# Designing a nanobody against an RrF2 family regulator

The target is an RrF2 family transcriptional regulator from uncultured Mediterraneibacter sp.

Target sequence: MQLKLTTDYAVRTLMYLAGRRGVVPIAEIAEAMDIPEKYLNRIGLSLRDEGMIVTHRGKNGGYSLGKEPENIRLYDVVLLVEGTVAINRCLEKDDYCERSSARYCTVYKCYSVMQKKWENFLRGVTIAGLLLETSEEEIEKWIDRGADPPIQGKFCGPILDRKAVGVV

Starting nanobody, numbered sequentially: QVQLVESGGALVQPGGSLRLSCAASGFTISRGILRWYRQAPGKEREWVAGMLLTTGSTSYEDSVKGRFTISRDDARNTVYLQMNSLKPEDTAVYYCNVLYSYNYWGQGTQVTVSS

Predicted structure:
């Protein structure tokens, strides 16, 4: 599984909104996070439909977060943009390998263990966590932690604008 | 290669002042968000202050508002945190962070406020 560039753009967009807060013009996000505006417009539709952002129309419009950064899991973003979190075709939630003898195979059992660890990691990583953690050593501990409670800390209010969609 | 380096941390007495620096190399501090965080022993890292680099607008955590001030020197590609009226509760490692394409952190600088 190779994550798409649009998955990276979605994560960058959410991180910027979380760090900036408030209603943020699309052009500001695009400039700051080095995202082509056309991709940002398309990604925005998907993020809105999942409730991760709120869109605001008009001259003072743009995007705002639809959920607290602690409640936006990397799992949700990867699933949204990739359509799956399965690392192998036989781990998909369809009938492709469901009735085969593959589930008795040691290789399949190994992939199933890897898939559970991968999903637990993705569920444990939040946009809040990505904003606070930078060391590979700390992130590697998340692999062993599984779906531990999200990293907590004060996330700044809006740098410029205290008006956000929803009460913050 | 992008790098952030904090400096200016020291031991000071309560009521004292310090000026922290965050110097950037490998990019120009002109867009994105610059933030100051701190982490006291045994505590989680917490946001202290931030600046929107495109406009210069600033925001501060309530406990430091009025005591801490962010400023910038574009010629030196550096952002400062002026810390006045320091209290023992301000003792922490202070980190500079820039959110610009990626999330970049410095190594931190130790501030100790004690008699």
């Amino acid at each position: 599984m190779q994550l798409k560039l649009t998955t990276d753009y979605a994560v960058r967009t959410l991180m910027y909104l979380a760090g900036r807060r408030g209603v943020v013009p699309i052009a500001e996000i695009a400039e700051a996070m080095d995202i082509p505006e056309k991709y940002l417009n398309r990604i925005g539709l998907s993020l809105r439909d999942e409730g991760m952002i709120v869109t605001h129309r008009g001259k003072n419009g743009g995007y705002s977060l639809g959920k607290e950064p602690e409640n936006i899991r990397l799992y949700d973003v990867v699933l949204l943009v990739e359509g799956t979190v399965a690392i192998n075709r036989c781990l998909e939630k369809d009938d492709y390998c469901e009735r085969s003898s593959a589930r008795y195979c040691t290789v399949y059992k190994c992939y199933s263990v890897m898939q559970k660890k991968w999903e637990n990691f993705l569920r444990g990583v939040t946009i809040a966590g990505l904003l606070l953690e930078t060391s590979e050593e700390e992130i590697e501990k998340w692999i062993d932690r599984g779906a531990d409670p999200p990293i907590q800390g004060k996330f700044c209010g809006p740098i410029l604008d205290r008006k956000a969609v929803g009460v913050v | 290669q992008v790098q952030l380096v904090e400096s200016g941390g020291a031991l000071v007495q309560p009521g004292g002042s310090l000026r922290l620096s965050c110097a950037a190399s490998g990019f120009t501090i002109s867009r994105g968000i610059l933030r100051w965080y701190r982490q006291a022993p045994g505590k989680e890292r917490e946001w202290v202050a931030g600046m929107l680099l495109t406009t210069g607008s600033t925001s501060y955590e309530d406990s430091v508002k009025g005591r801490f001030t962010i400023s910038r020197d574009d010629a030196r590609n550096t952002v400062y945190l002026q810390m006045n009226s320091l209290k023992p509760e301000d003792t922490a490692v202070y980190y500079c962070n820039v959110l610009y394409s990626y999330n970049y952190w410095g190594q931190g600088t130790q501030v100790t406020v004690s008699s």

All structures and binding effects here, however plausible, are computed and have not been measured.

## Design 1: R35K

The binder's R35, in CDR1, only grazes target G19 and L131. With lysine there, predicted affinity rises sharply, and this design becomes the baseline. The pose shifts: K35 packs against target G19 and V168, and binder Y100 gains a hydrogen bond to target E31. Lysine keeps the positive charge with a slimmer tip, which may fit more easily.

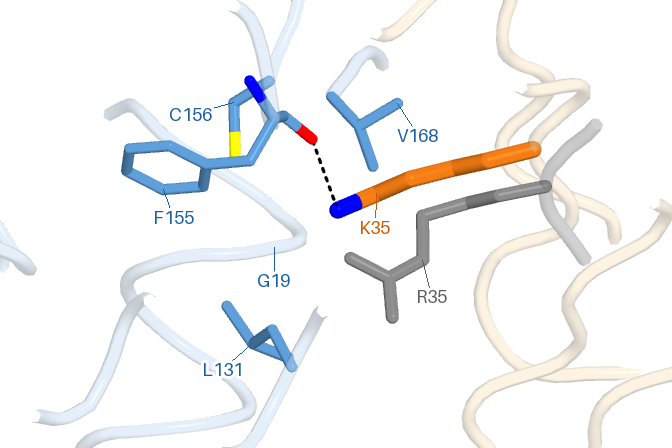
R35K near target G19, L131 and V168, with the old side chain gray, the new one orange and target residues blue. Only one of the repeated predictions is pictured each time, with dashes for its possible hydrogen bonds; only those that persist from model to model count as bonds in the text.

## Design 2: G50I, L99F, Y100N

Binder G50 lies loosely beside target V168, L99 packs against target Y16 and M33, and Y100 contacts target E31 and A32. Together the swaps are predicted to be strongly deleterious. No reliable pose emerges. Added bulk at 50 or 99 may crowd the interface.

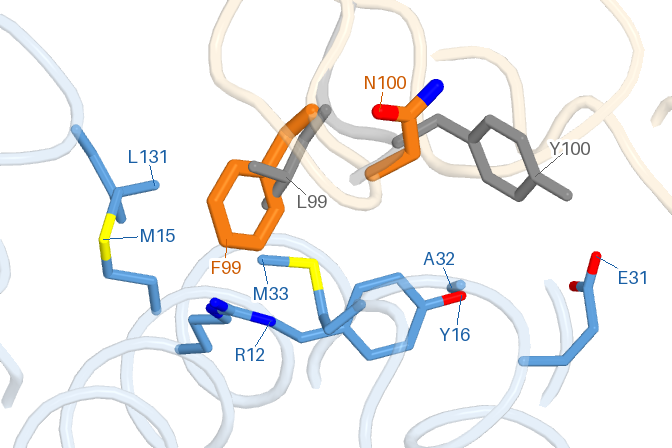
L99F and Y100N on the earlier pose, near target Y16, E31, A32 and M33.

## Design 3: R31Q, S101G

Binder R31 forms a salt bridge with target E31, while S101, in CDR3, makes a backbone-to-backbone hydrogen bond with target A32. Predicted binding is weaker with this pair. The nanobody docks differently, with Q31 against target R20 and R21 and G101 lacking steady contact. Losing the charge while loosening CDR3 may release this edge of the interface.

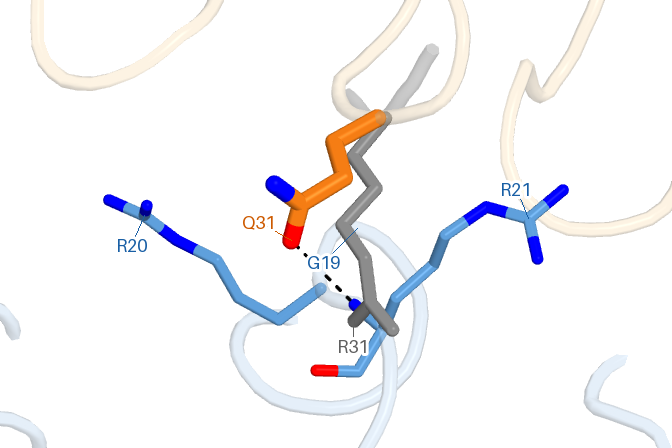
R31Q near target R20 and R21, with the old binder laid onto the new pose.

## Design 4: R31Q, G50D

These swaps replace the binder's salt-bridge partner for target E31 and the glycine near target V168. They are expected to hurt considerably. The model finds no convincing pose, perhaps because aspartate puts a charge in a tight, partly nonpolar space.

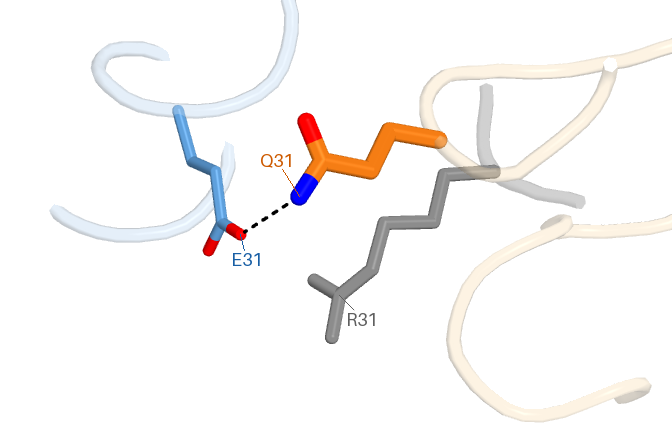
R31Q beside target E31.

## Design 5: R31I

Here only binder R31, which packs and pairs with target E31, changes. The swap is predicted to be neutral, so the baseline stays. I31 still packs against target E31, and binder S59 gains a hydrogen bond to the backbone of target V167. The salt bridge appears dispensable in this background.

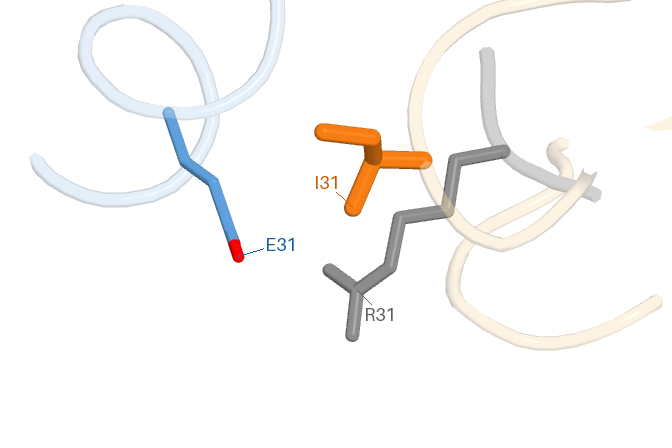
R31I beside target E31.

## Design 6: K35R, S101D

Binder K35 rests on target G19 and V168, and S101 holds the backbone of target A32. Predicted affinity falls steeply when both change. No dependable pose remains. Reversing the first swap probably costs something, and aspartate may be unwelcome near target D34.

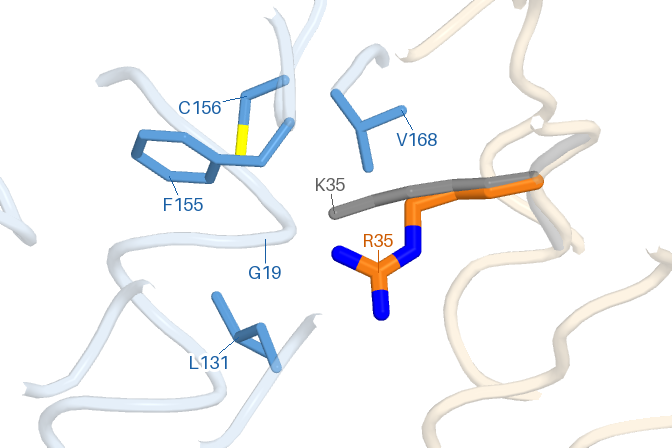
K35R on the earlier pose, near target G19, L131 and V168.

## Design 7: K35R, Y100G

Binder K35, against target G19 and V168, again reverts, while Y100 gives up the side chain that bonds to target E31. Predicted binding is essentially unchanged, and the baseline is kept. Both new residues touch the target only lightly, but binder R31 gains a hydrogen bond to the backbone of target E31. Removing the tyrosine may offset the arginine's cost.

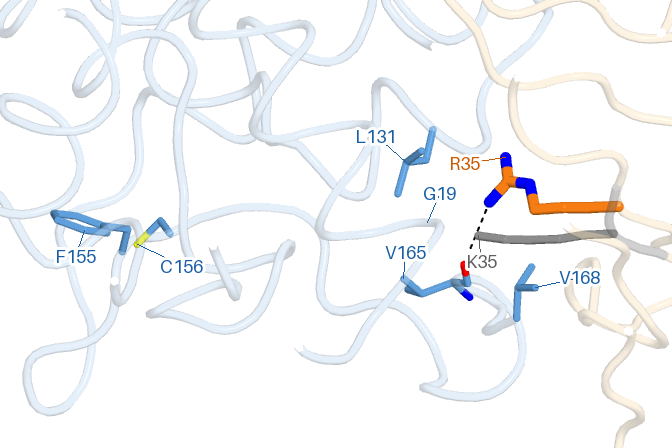
K35R near target G19, L131 and V165.

## Design 8: L52N, S101G

Binder L52, in CDR2, packs against target R20, and S101 bonds to target A32. This combination is predicted to diminish binding greatly. It yields no trustworthy pose. Polar asparagine may be a poor partner for the hydrocarbon stem of target R20, though glycine could contribute.

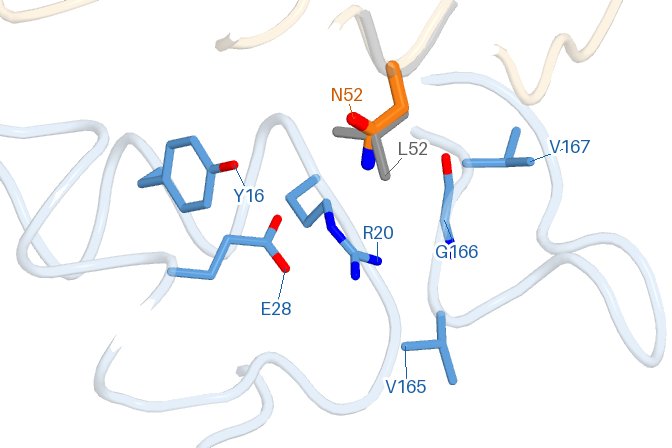
L52N on the earlier pose, near target Y16 and R20.

## Design 9: N103D

Binder N103 packs against target M15 and hydrogen-bonds to the backbone of target L130 and L131. Although similar in shape, aspartate is predicted to be highly deleterious. The complex has no well-defined pose. Asparagine's amide can donate hydrogen bonds to backbone carbonyls, whereas a carboxylate cannot and would likely repel them.

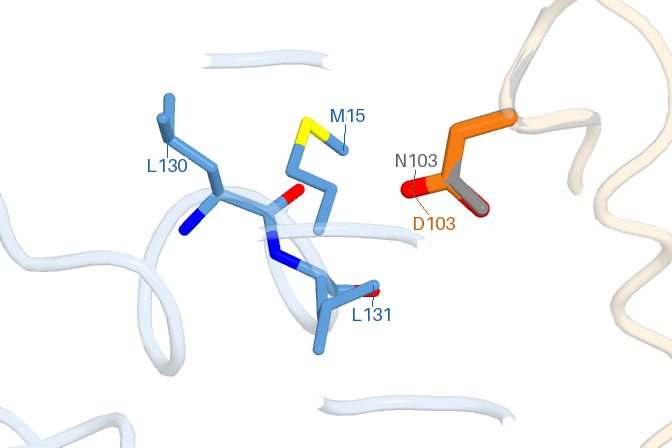
N103D on the earlier pose, near target M15, L130 and L131.

## Design 10: I33Y, T58I

Binder I33 lies against target Y16, G19, R20 and V168, while T58 has no steady contact. Predicted affinity holds about level, leaving the baseline in place. In a shifted pose, Y33 keeps only target Y16 and R20, and I58 stays unengaged. New bonds elsewhere, including a salt bridge from binder R45 to target E133, may balance the lost packing.

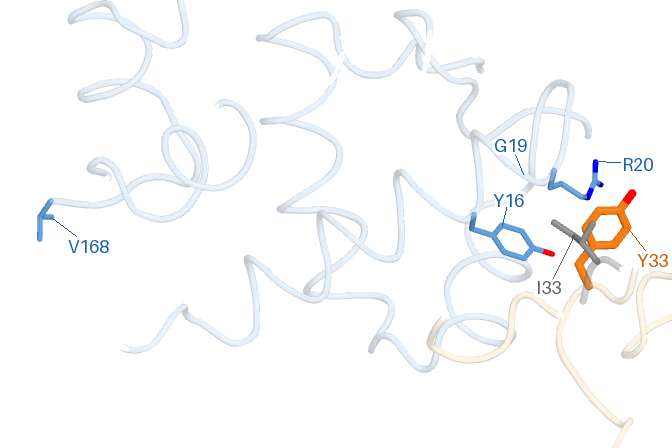
I33Y near target Y16, G19, R20 and V168.

## Design 11: L99Y, S101T, N103I

In CDR3, binder L99 contacts target Y16 and M33, S101 bonds to target A32, and N103 to target L130 and L131. Replacing all three is expected to hurt badly. No credible pose is found. Losing the amide at 103 may suffice, though the other swaps also add bulk.

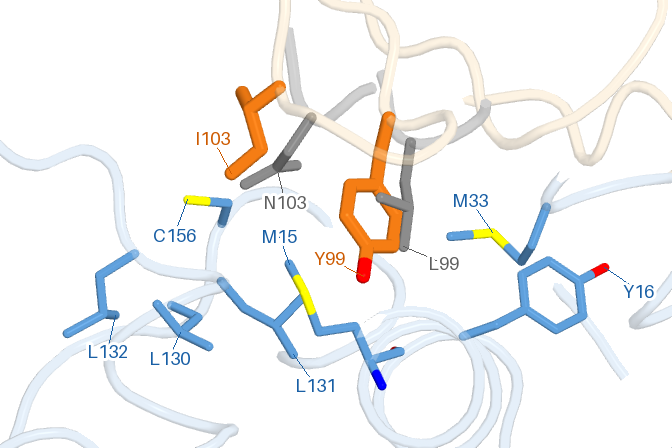
L99Y and N103I near target M15, Y16, L130 and L131.

## Design 12: S101Y

Binder S101 meets target A32 through its backbone. With tyrosine here, predicted binding is much weaker. The nanobody no longer settles into a reliable pose, suggesting that a large ring prevents the two backbones from approaching.

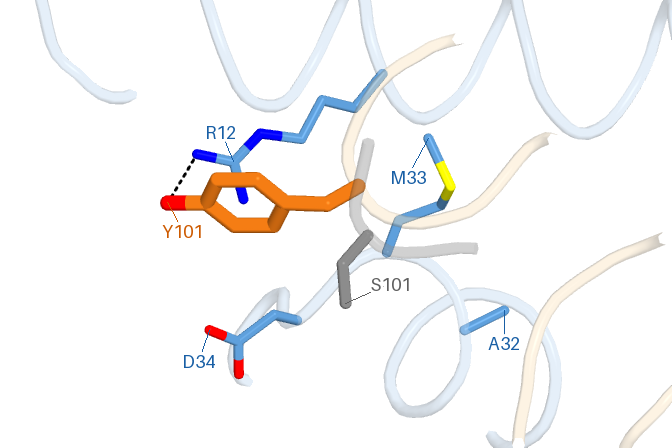
S101Y near target R12, A32, M33 and D34.

## Design 13: S59N, Y100V, S101G

Binder S59 brushes target P158, V167 and V168, Y100 contacts target E31 and A32, and S101 bonds to target A32. The set is predicted to be beneficial and becomes the baseline. N59 has no steady contact and V100 only slight ones, while G101 keeps the backbone bond. Binder R31 now bonds to the backbone of target E31 and A32 and pairs with target D34. Smaller CDR3 side chains may make room for it, but no swap earns individual credit.

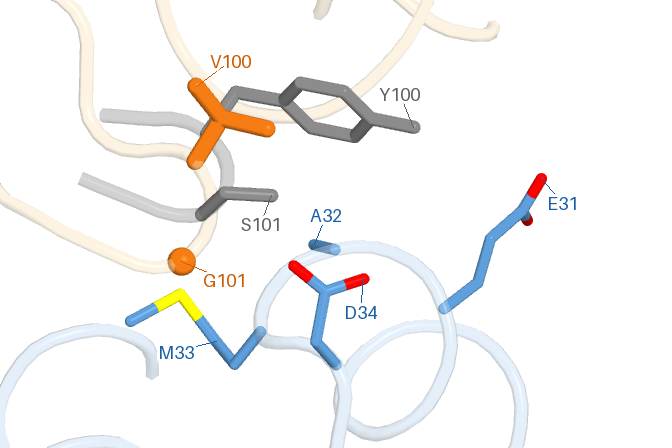
S101G and Y100V near target E31, A32, M33 and D34.

## Design 14: G101R, Y102S

Binder G101 bonds to target A32, and Y102 skims target R12. Predicted affinity falls markedly with these swaps. R101 retains the backbone bond and packs against target D34, while S102 hardly reaches target M33. These contacts do not explain the loss, although bulk at 101 is again a suspect.

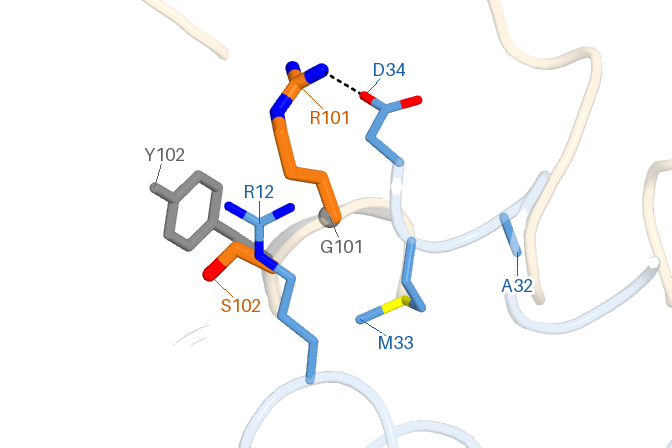
G101R and Y102S near target R12, A32 and D34, with the old binder laid onto the new pose.

## Design 15: L52A, S57D

Binder L52 packs against target R20, while S57 has no lasting contact. The pair is predicted to boost binding and is carried forward as the baseline. A52 still touches target R20, and D57 forms a salt bridge with it. Alanine may leave room for this charge pairing while remaining nonpolar. Binder T54 also gains contact with target E28, and Y102 with target D8.

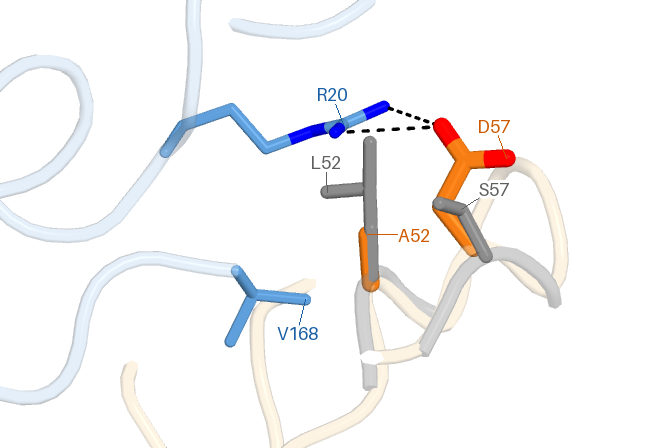
L52A and S57D near target R20, with the old binder laid onto the new pose.

## Design 16: G50Q, G101I

Binder G50 sits close to target V168, and G101 bonds to target A32. Enlarging both is predicted to diminish binding severely. The pose shifts, with Q50 bonding to the backbone of target G19 and I101 packing against target R12 and M33. Binder residues 31 and 101 both lose their bonds to target A32, suggesting that the added bulk displaces the loops.

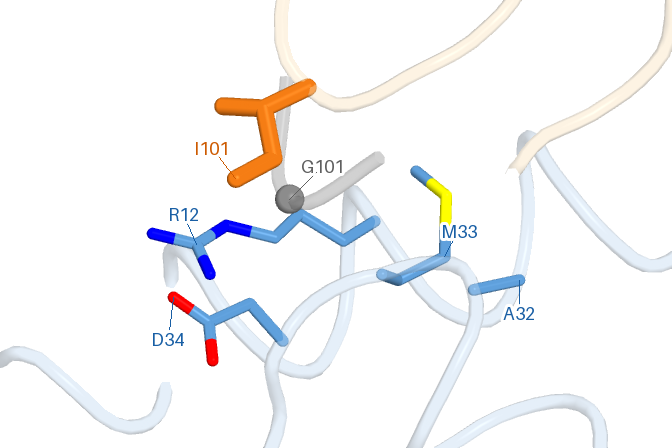
G101I near target R12, A32, M33 and D34.

## Design 17: I33M, Y102G

Binder I33 packs against target Y16, G19, R20 and V168, and Y102 hydrogen-bonds to target D8 and R12. These swaps are expected to help, and both are kept. Binder M33 preserves the same packing, while G102 gives up the tyrosine's bonds. Binder N103 regains contact with target M15, and W105 bonds to the backbone of target E133. A more flexible side chain at 33 or a freer CDR3 may improve the fit.

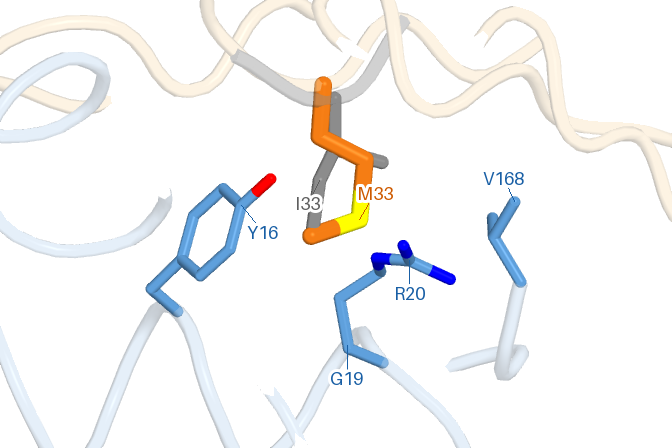
I33M near target Y16, G19, R20 and V168.

## What the predictions favor

Design 17 is the best overall, with a confidently modelled interface and far stronger predicted binding than the starting nanobody.

Final sequence: QVQLVESGGALVQPGGSLRLSCAASGFTISRGMLKWYRQAPGKEREWVAGMALTTGDTNYEDSVKGRFTISRDDARNTVYLQMNSLKPEDTAVYYCNVLVGGNYWGQGTQVTVSS

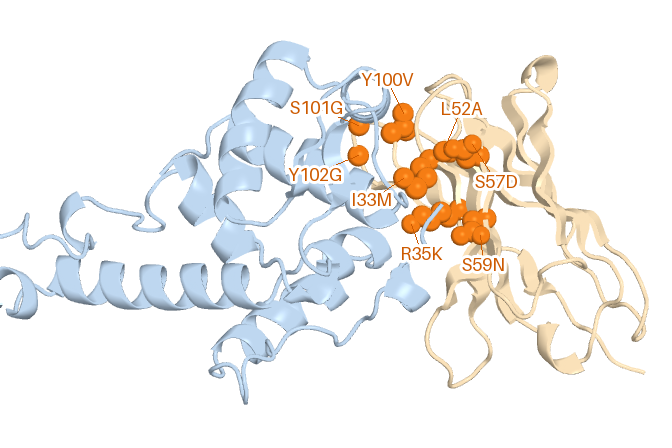
The final complex, with the target pale blue, the binder pale orange and changed side chains as orange spheres.

The predictions favor nonpolar binder side chains on the surface around target Y16: methionine at 33 and leucine at 99. They prefer lysine at 35, which ends up bonding to the backbone of target V165 and G166, and alanine at 52 with aspartate at 57 around target R20. Framework residues Y37, W47 and W105 add packing around target L132 and V165.

Bonds to the target's backbone carry much of the rest. Binder N103 supplies an amide for target L130 and L131, and G101 meets target A32. Binder R31 reaches target E31, A32 and D34, although isoleucine is tolerated earlier. The tyrosines at 100 and 102 appear expendable.

The clearest things to avoid are aspartate at 103 and tyrosine at 101. Other residues larger than serine at 101, any side chain tried at 50, and aromatic rings at 99 also accompany large predicted losses, but only in combination with other swaps, so those warnings are less certain.